Editing a minibinder against a DUF1488 family protein

The target was a DUF1488 family protein from Paraburkholderia.

Target sequence: MEAIIEETISEEAPRVLPDKSGVAFCITSGKTSADCVVSIRALEDWFWLPRGADTARVLTTFSDGYGRIRAVAERRVRASSGQHVYLKTDDFRSRG

Starting binder sequence: SDEEELIRLMKELLNSVSGDLDKIEAAAKEFLAEVLRRLGGDEDKKHEMMRKFFKKLYDRFPELGDELDEIMHKIRKELKANQ

All structures and binding effects described here are computed predictions, not measurements.

The first design changed the binder's Met72 to Asn. The methionine, in helix 4, lay against the target's Trp46 and Trp48. Compared with the starting binder, this edit was predicted to enhance affinity greatly. Asn72 formed hydrogen bonds to the backbone of Trp46 and to Trp48. Elsewhere, the binder's Asp66 gained salt bridges to the target's Arg68 and Arg75, and its Ile75 reached Trp48. A short amide probably suited this spot because it could satisfy polar groups around the tryptophans, which methionine could not. This became the best design so far.

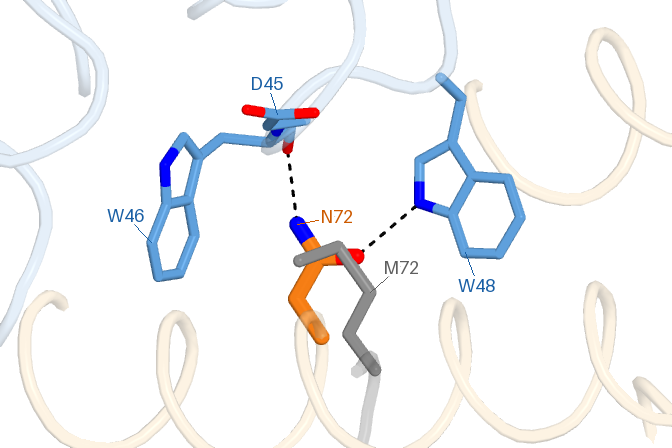
Met72 to Asn beside the target's Asp45, Trp46 and Trp48, with the old side chain gray, the new one orange and target residues blue. The close-ups each come from a single predicted structure, whose polar contacts are dashed; the text follows the consensus of the predictions, so the two can differ.

The next design changed Gly65 to Ala, Glu70 to Asn and His73 to Glu, all in the binder's helix 4. Gly65 grazed the target's Arg68, Glu70 had no lasting contact, and His73 rested on the target's Trp46. The variant's modelled grip loosened, and the edits were dropped. Ala65 still grazed Arg68 and Asn70 brushed the target's Ser94, while Glu73 stayed on Trp46 and added a salt bridge to the target's Arg93. The contacts did not explain the decline.

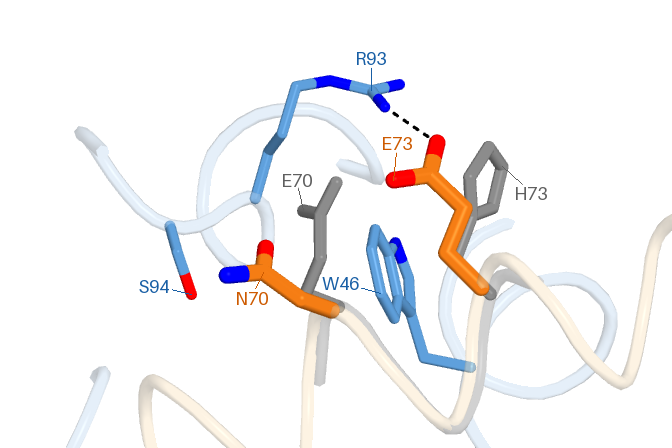
His73 to Glu and Glu70 to Asn, with the target's Trp46, Arg93 and Ser94.

Another design combined Asp44 to Arg, Lys55 to Gln and Asp66 to Glu. In the binder's helix 3, Asp44 lightly touched the target's Pro50 and Arg57, and Lys55 lay against its Asp64. In helix 4, Asp66 bridged to the target's Arg68 and Arg75 and made a backbone hydrogen bond with its Ser94. As a result of these edits, predicted affinity decreased sharply. The binder could not be placed reliably, so no new contacts could be read. An arginine facing Arg57 may have been repelled, but no single edit could be blamed, and none was kept.

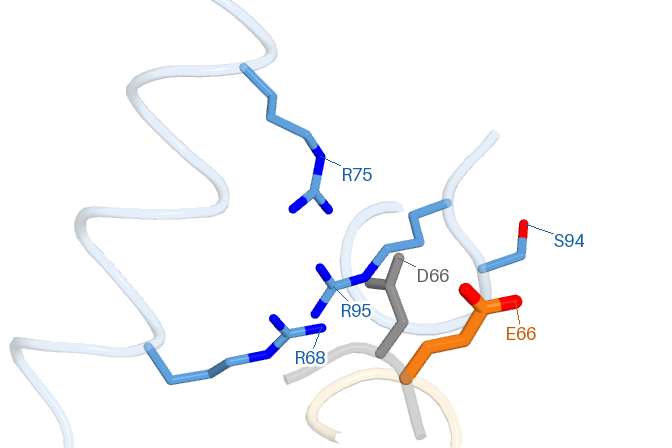
Asp66 to Glu, with the target's Arg68, Arg75, Ser94 and Arg95.

Next came Lys55 to Glu, Asp66 to Val and Arg76 to Phe. The binder's Lys55 touched Asp64, and Asp66 paired with the two target arginines. Arg76, in helix 4, formed a salt bridge with the target's Asp45, hydrogen bonded to the backbone of its Glu44 and leaned on Trp48. Given these edits, much diminished binding was expected. Glu55 found a salt bridge to Arg68, but Val66 only skimmed Ser94, and Phe76 lay against Glu44, Asp45 and Trp48 without polar bonds. Replacing two well-paired charges with hydrophobic groups probably outweighed the gain. The design was discarded.

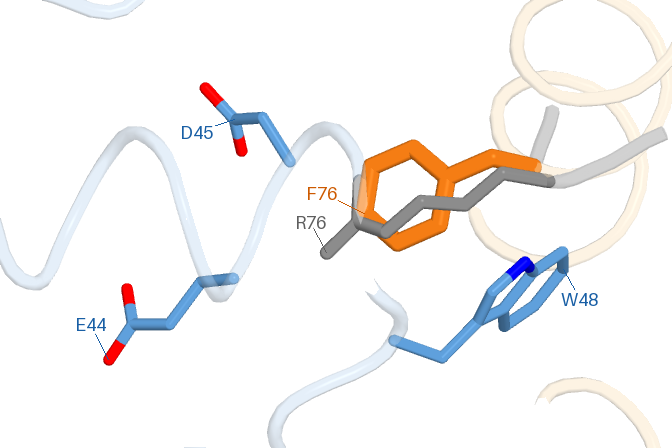
Arg76 to Phe, with the target's Glu44, Asp45 and Trp48.

The binder's Asp69 was then changed to Asn. This helix 4 aspartate sat against the target's Trp46 and formed a salt bridge with Arg68. The prediction flagged the variant as probably looser than the best design so far. Asn69 stayed on Trp46 and hydrogen bonded to the backbone of the target's Phe92, but no longer engaged Arg68. The new bond apparently did not make up for losing that partner, and Asp69 stayed.

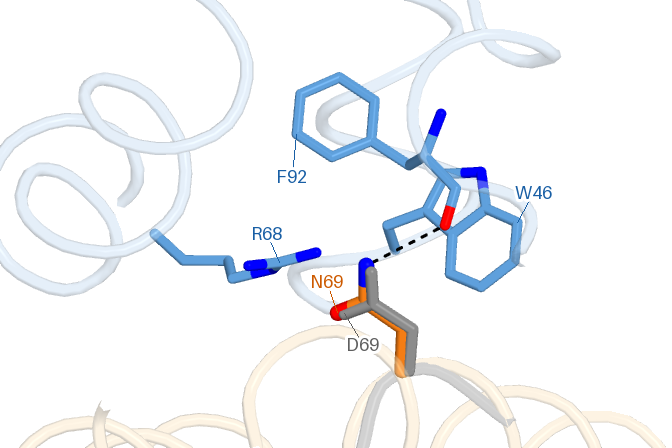
Asp69 to Asn, with the target's Trp46, Arg68 and Phe92.

The following design changed Gly65 to Ser, Lys74 to Glu and Lys80 to Glu in the binder's helix 4. Only the glycine had been near the target, grazing Arg68. Against the best design so far, the computed result was far worse. None of the new residues held a contact, and the binder's Asp66 lost its bridge to the target's Arg75. A side chain at 65 may have disturbed its neighbor, or the two charge reversals may have acted at a distance. All three edits were dropped.

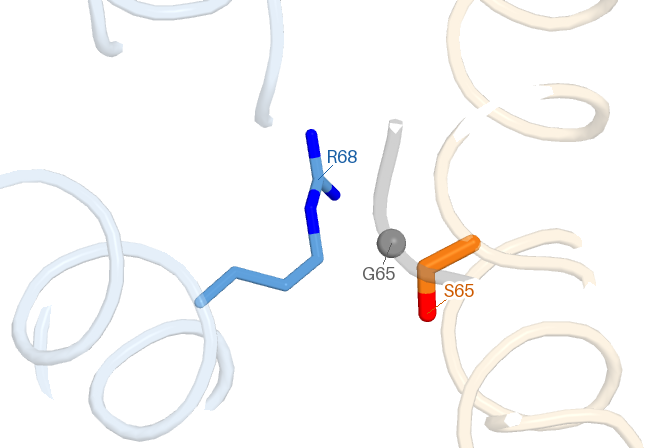
Gly65 to Ser, with the target's Arg68.

Gly65 to Val, Asp66 to Glu and Leu79 to Arg were tried together. The binder's Gly65 and Asp66 faced Arg68, with Asp66 also bridging to the target's Arg75, while Leu79, farther along helix 4, rested on Trp48. These edits were predicted to reduce affinity greatly. Val65 grazed Arg68 and Arg79 remained on Trp48, but Glu66 lost both salt bridges and touched only Ser94. Keeping the charge had not kept the pairing, perhaps because of the longer side chain or the bulkier neighbor. The design was set aside.

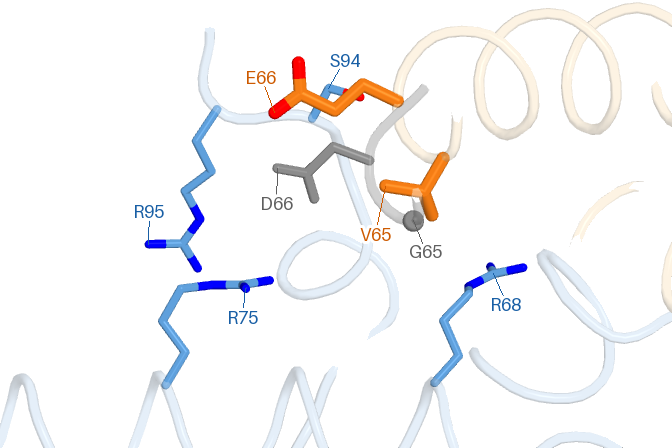
Asp66 to Glu and Gly65 to Val, with the target's Arg68, Arg75, Ser94 and Arg95.

The next design changed Asp44 to Asn, Asp69 to Ser and His73 to Glu. The binder's Asp44 lightly touched Pro50 and Arg57, Asp69 paired with Arg68, and both Asp69 and His73 lay against Trp46. The variant's modelled grip tightened. Asn44 settled against Arg57, Ser69 hydrogen bonded to Arg68, and Glu73 bridged to Arg93, with the last two still on Trp46. Unlike asparagine, serine at 69 kept a link to Arg68, suggesting that a polar bond could serve there without a charge. Credit could not be divided, especially as Glu73 had also appeared in a design predicted to be weaker. All three edits were carried forward in the new best design so far.

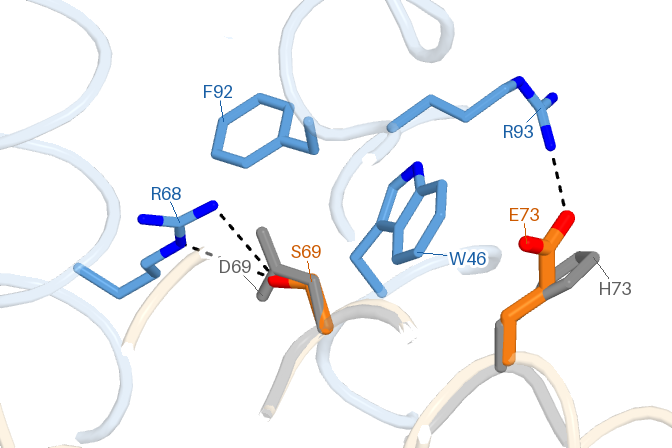
Asp69 to Ser and His73 to Glu, with the target's Trp46, Arg68, Phe92 and Arg93.

The binder's Arg76 was then changed to Lys. The arginine now bonded to both the side chain and the backbone of the target's Asp45, and lay along Trp48. With this edit, predicted affinity held. Lys76 lost the salt bridge but still touched Asp45 and Trp48, and it hydrogen bonded to the backbone of the target's Glu44. A long, positive side chain seemed sufficient beside these acidic residues. With no clear gain, Arg76 was retained.

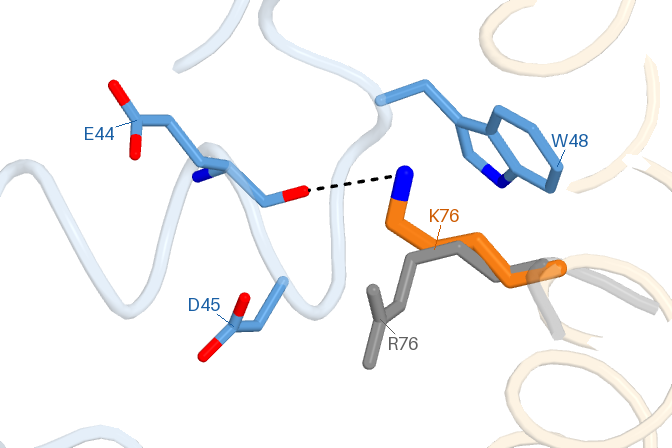
Arg76 to Lys, with the target's Glu44, Asp45 and Trp48.

Another design changed the binder's Leu79, which rested on the target's Trp48, to His. Given this edit, binding was expected to be essentially unaltered. His79 took over the contact, although the binder's Arg51 lost its own with Trp48. An imidazole ring could apparently cover this part of the tryptophan about as well as leucine. The edit was not adopted.

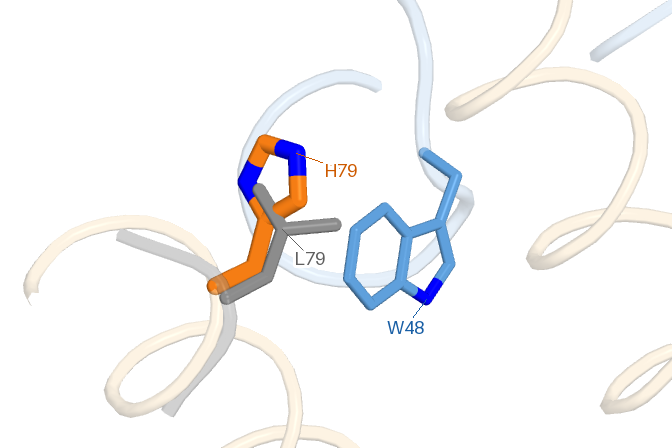
Leu79 to His, with the target's Trp48.

Ile75 to Ala shortened another helix 4 residue of the binder that touched Trp48. The prediction marked it as probably indistinguishable from the best design so far. Ala75 still reached the tryptophan, and the binder's Asn72 fitted more closely against it. The bulk of isoleucine seemed dispensable, but removing it offered no advantage, so Ile75 stayed.

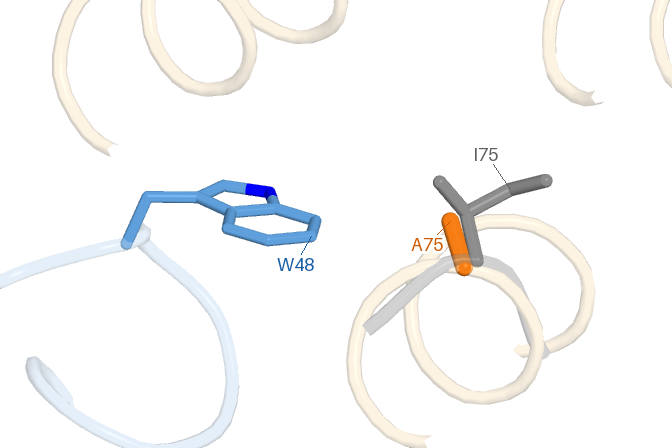
Ile75 to Ala, with the target's Trp48.

The binder's Arg38, in helix 2 and without a lasting target contact, was changed to Ile. The computed result was about equivalent to the best design so far. Ile38 made no contact either, which probably explained why trading a charge for a hydrophobic group mattered so little. The edit was not kept.

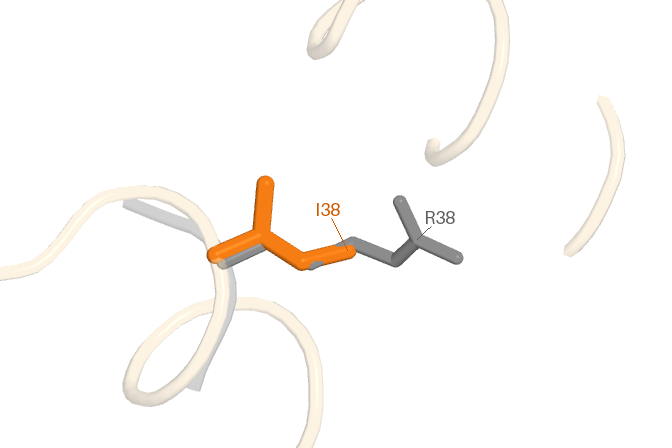
Arg38 to Ile, with no target residue close enough to be drawn.

Glu70 to Asn was next tried alone. The binder's glutamate only brushed the target's Ser94. The edit was predicted to preserve affinity, and it was not adopted. Asn70 brushed Ser94 in the same way. With His73 to Glu already part of an improved design, this pointed to Gly65 to Ala as the likeliest cause of the second design's decline, although the backgrounds differed.

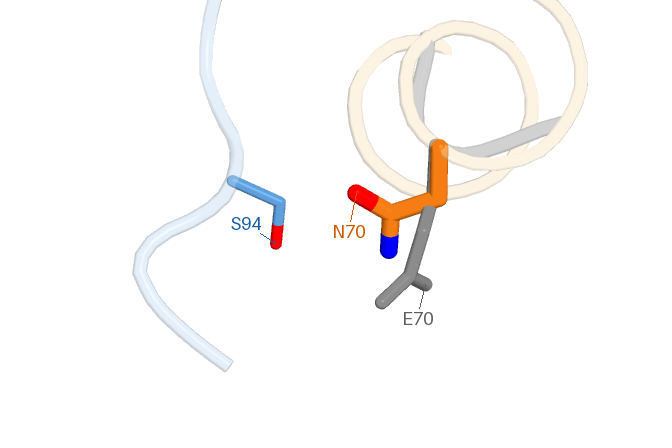
Glu70 to Asn, with the target's Ser94.

The following design combined Asn44 to His, Ser69 to Val and Glu70 to His. The binder's Asn44 lay against Arg57, Ser69 touched Trp46 and bonded to Arg68, and Glu70 skimmed Ser94. The variant's modelled grip loosened greatly. His44 gained contact with Pro50 and a hydrogen bond to Arg57, and His70 still skimmed Ser94. Val69 stayed on Trp46 but had no polar group to offer Arg68. That loss was a plausible cause, echoing Asp69 to Asn, though it was not isolated here. The edits were dropped.

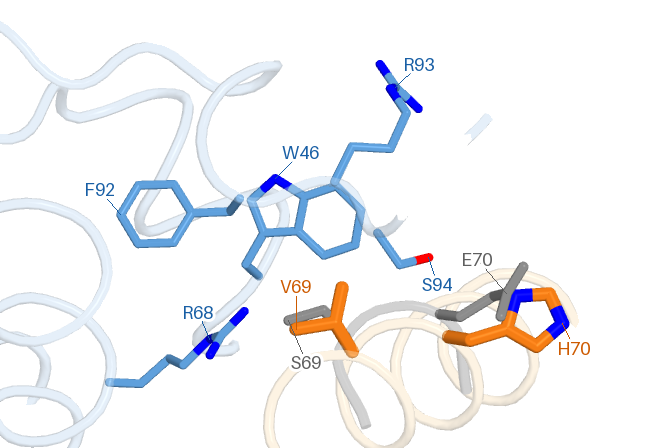
Ser69 to Val and Glu70 to His, with the target's Trp46, Arg68, Phe92, Arg93 and Ser94.

Next came Leu9 to Ala, Gly65 to Pro and Glu73 to Ala. The binder's Leu9, in helix 1, had no lasting target contact, Gly65 grazed Arg68, and Glu73 touched Trp46 and bridged to Arg93. As a result of these edits, predicted affinity decreased. Ala9 and Pro65 held no contacts, Ala73 kept Trp46 but lost Arg93, and the binder's Asp66 lost the target's Arg75. The missing charge pairs, a rigid proline in the helix or a smaller residue in helix 1 could each have contributed. The design was discarded.

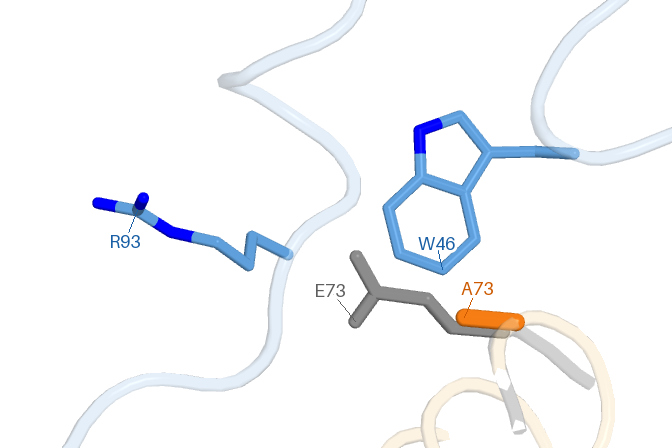
Glu73 to Ala, with the target's Trp46 and Arg93.

Tyr58 to Phe removed the hydroxyl from a helix 3 residue of the binder that lay against the target's Arg68. Given this edit, the model expected binding to be about unaltered. Phe58 kept the contact, suggesting that the ring was enough. The binder's Asp66 lost both salt bridges and Ser69 lost contact with Trp46, so those bridges alone were unlikely to explain the earlier declines. Tyr58 was retained.

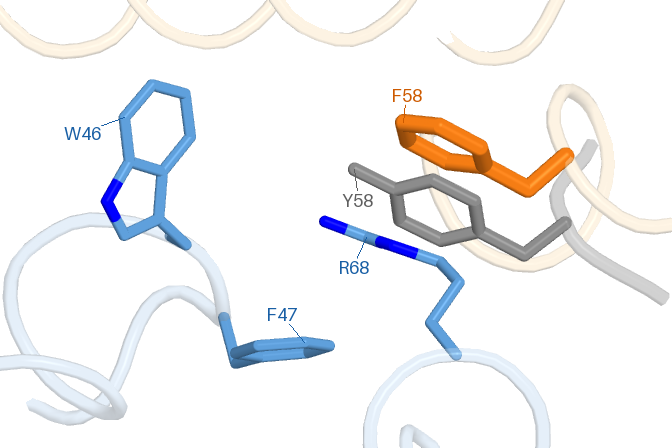
Tyr58 to Phe, with the target's Trp46, Phe47 and Arg68.

The binder's Lys55, which lay against the target's Asp64, was changed to His. The prediction flagged this variant as probably looser than the best design so far. His55 still touched Asp64 and added a hydrogen bond to its backbone. A mostly neutral ring probably complemented the aspartate less well than a flexible, positive lysine, which was therefore kept.

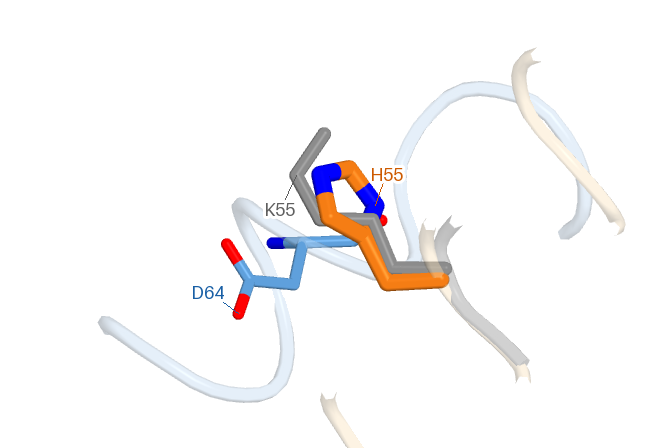
Lys55 to His, with the target's Asp64.

The best design overall carried Met72 to Asn together with Asp44 to Asn, Asp69 to Ser and His73 to Glu. It was predicted to bind far better than the starting binder, with a confidently modelled interface.

Final binder sequence: SDEEELIRLMKELLNSVSGDLDKIEAAAKEFLAEVLRRLGGDENKKHEMMRKFFKKLYDRFPELGDELSEINEKIRKELKANQ

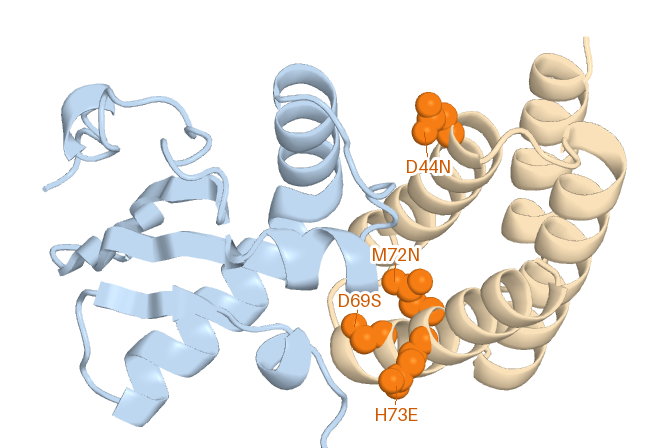
The whole final complex, with the target pale blue, the binder pale orange and the side chains that differ from the start shown as orange spheres.

The predictions favored a binder whose helices 3 and 4 surrounded the target's Trp48 and covered its Trp46. The binder's His47, Met50, Arg51, Phe54, Ile75, Arg76 and Leu79 all touched Trp48, with some freedom of side chain at 75 and 79. The clearest preference was for Asn at binder position 72, hydrogen bonding to both tryptophan residues.

Around this center, the predictions favored polar partners for the target's charges. These were Arg51 and Lys55 near Asp64, Arg or Lys at 76 near Asp45, and Asp or Ser at 69 bonding to Arg68, with an aromatic ring at 58 alongside. Asn44 against Arg57 and Glu73 paired with Arg93 belonged to the best design, but their benefit was seen only jointly with Ser69.

The predictions argued against His at binder position 55 and against side chains at 69 that let go of Arg68. They also favored leaving Gly65 and Asp66 alone, since every design that altered either fared worse, though always alongside other edits. Single edits at 38 and 70, with little or no target contact, brought no predicted gain.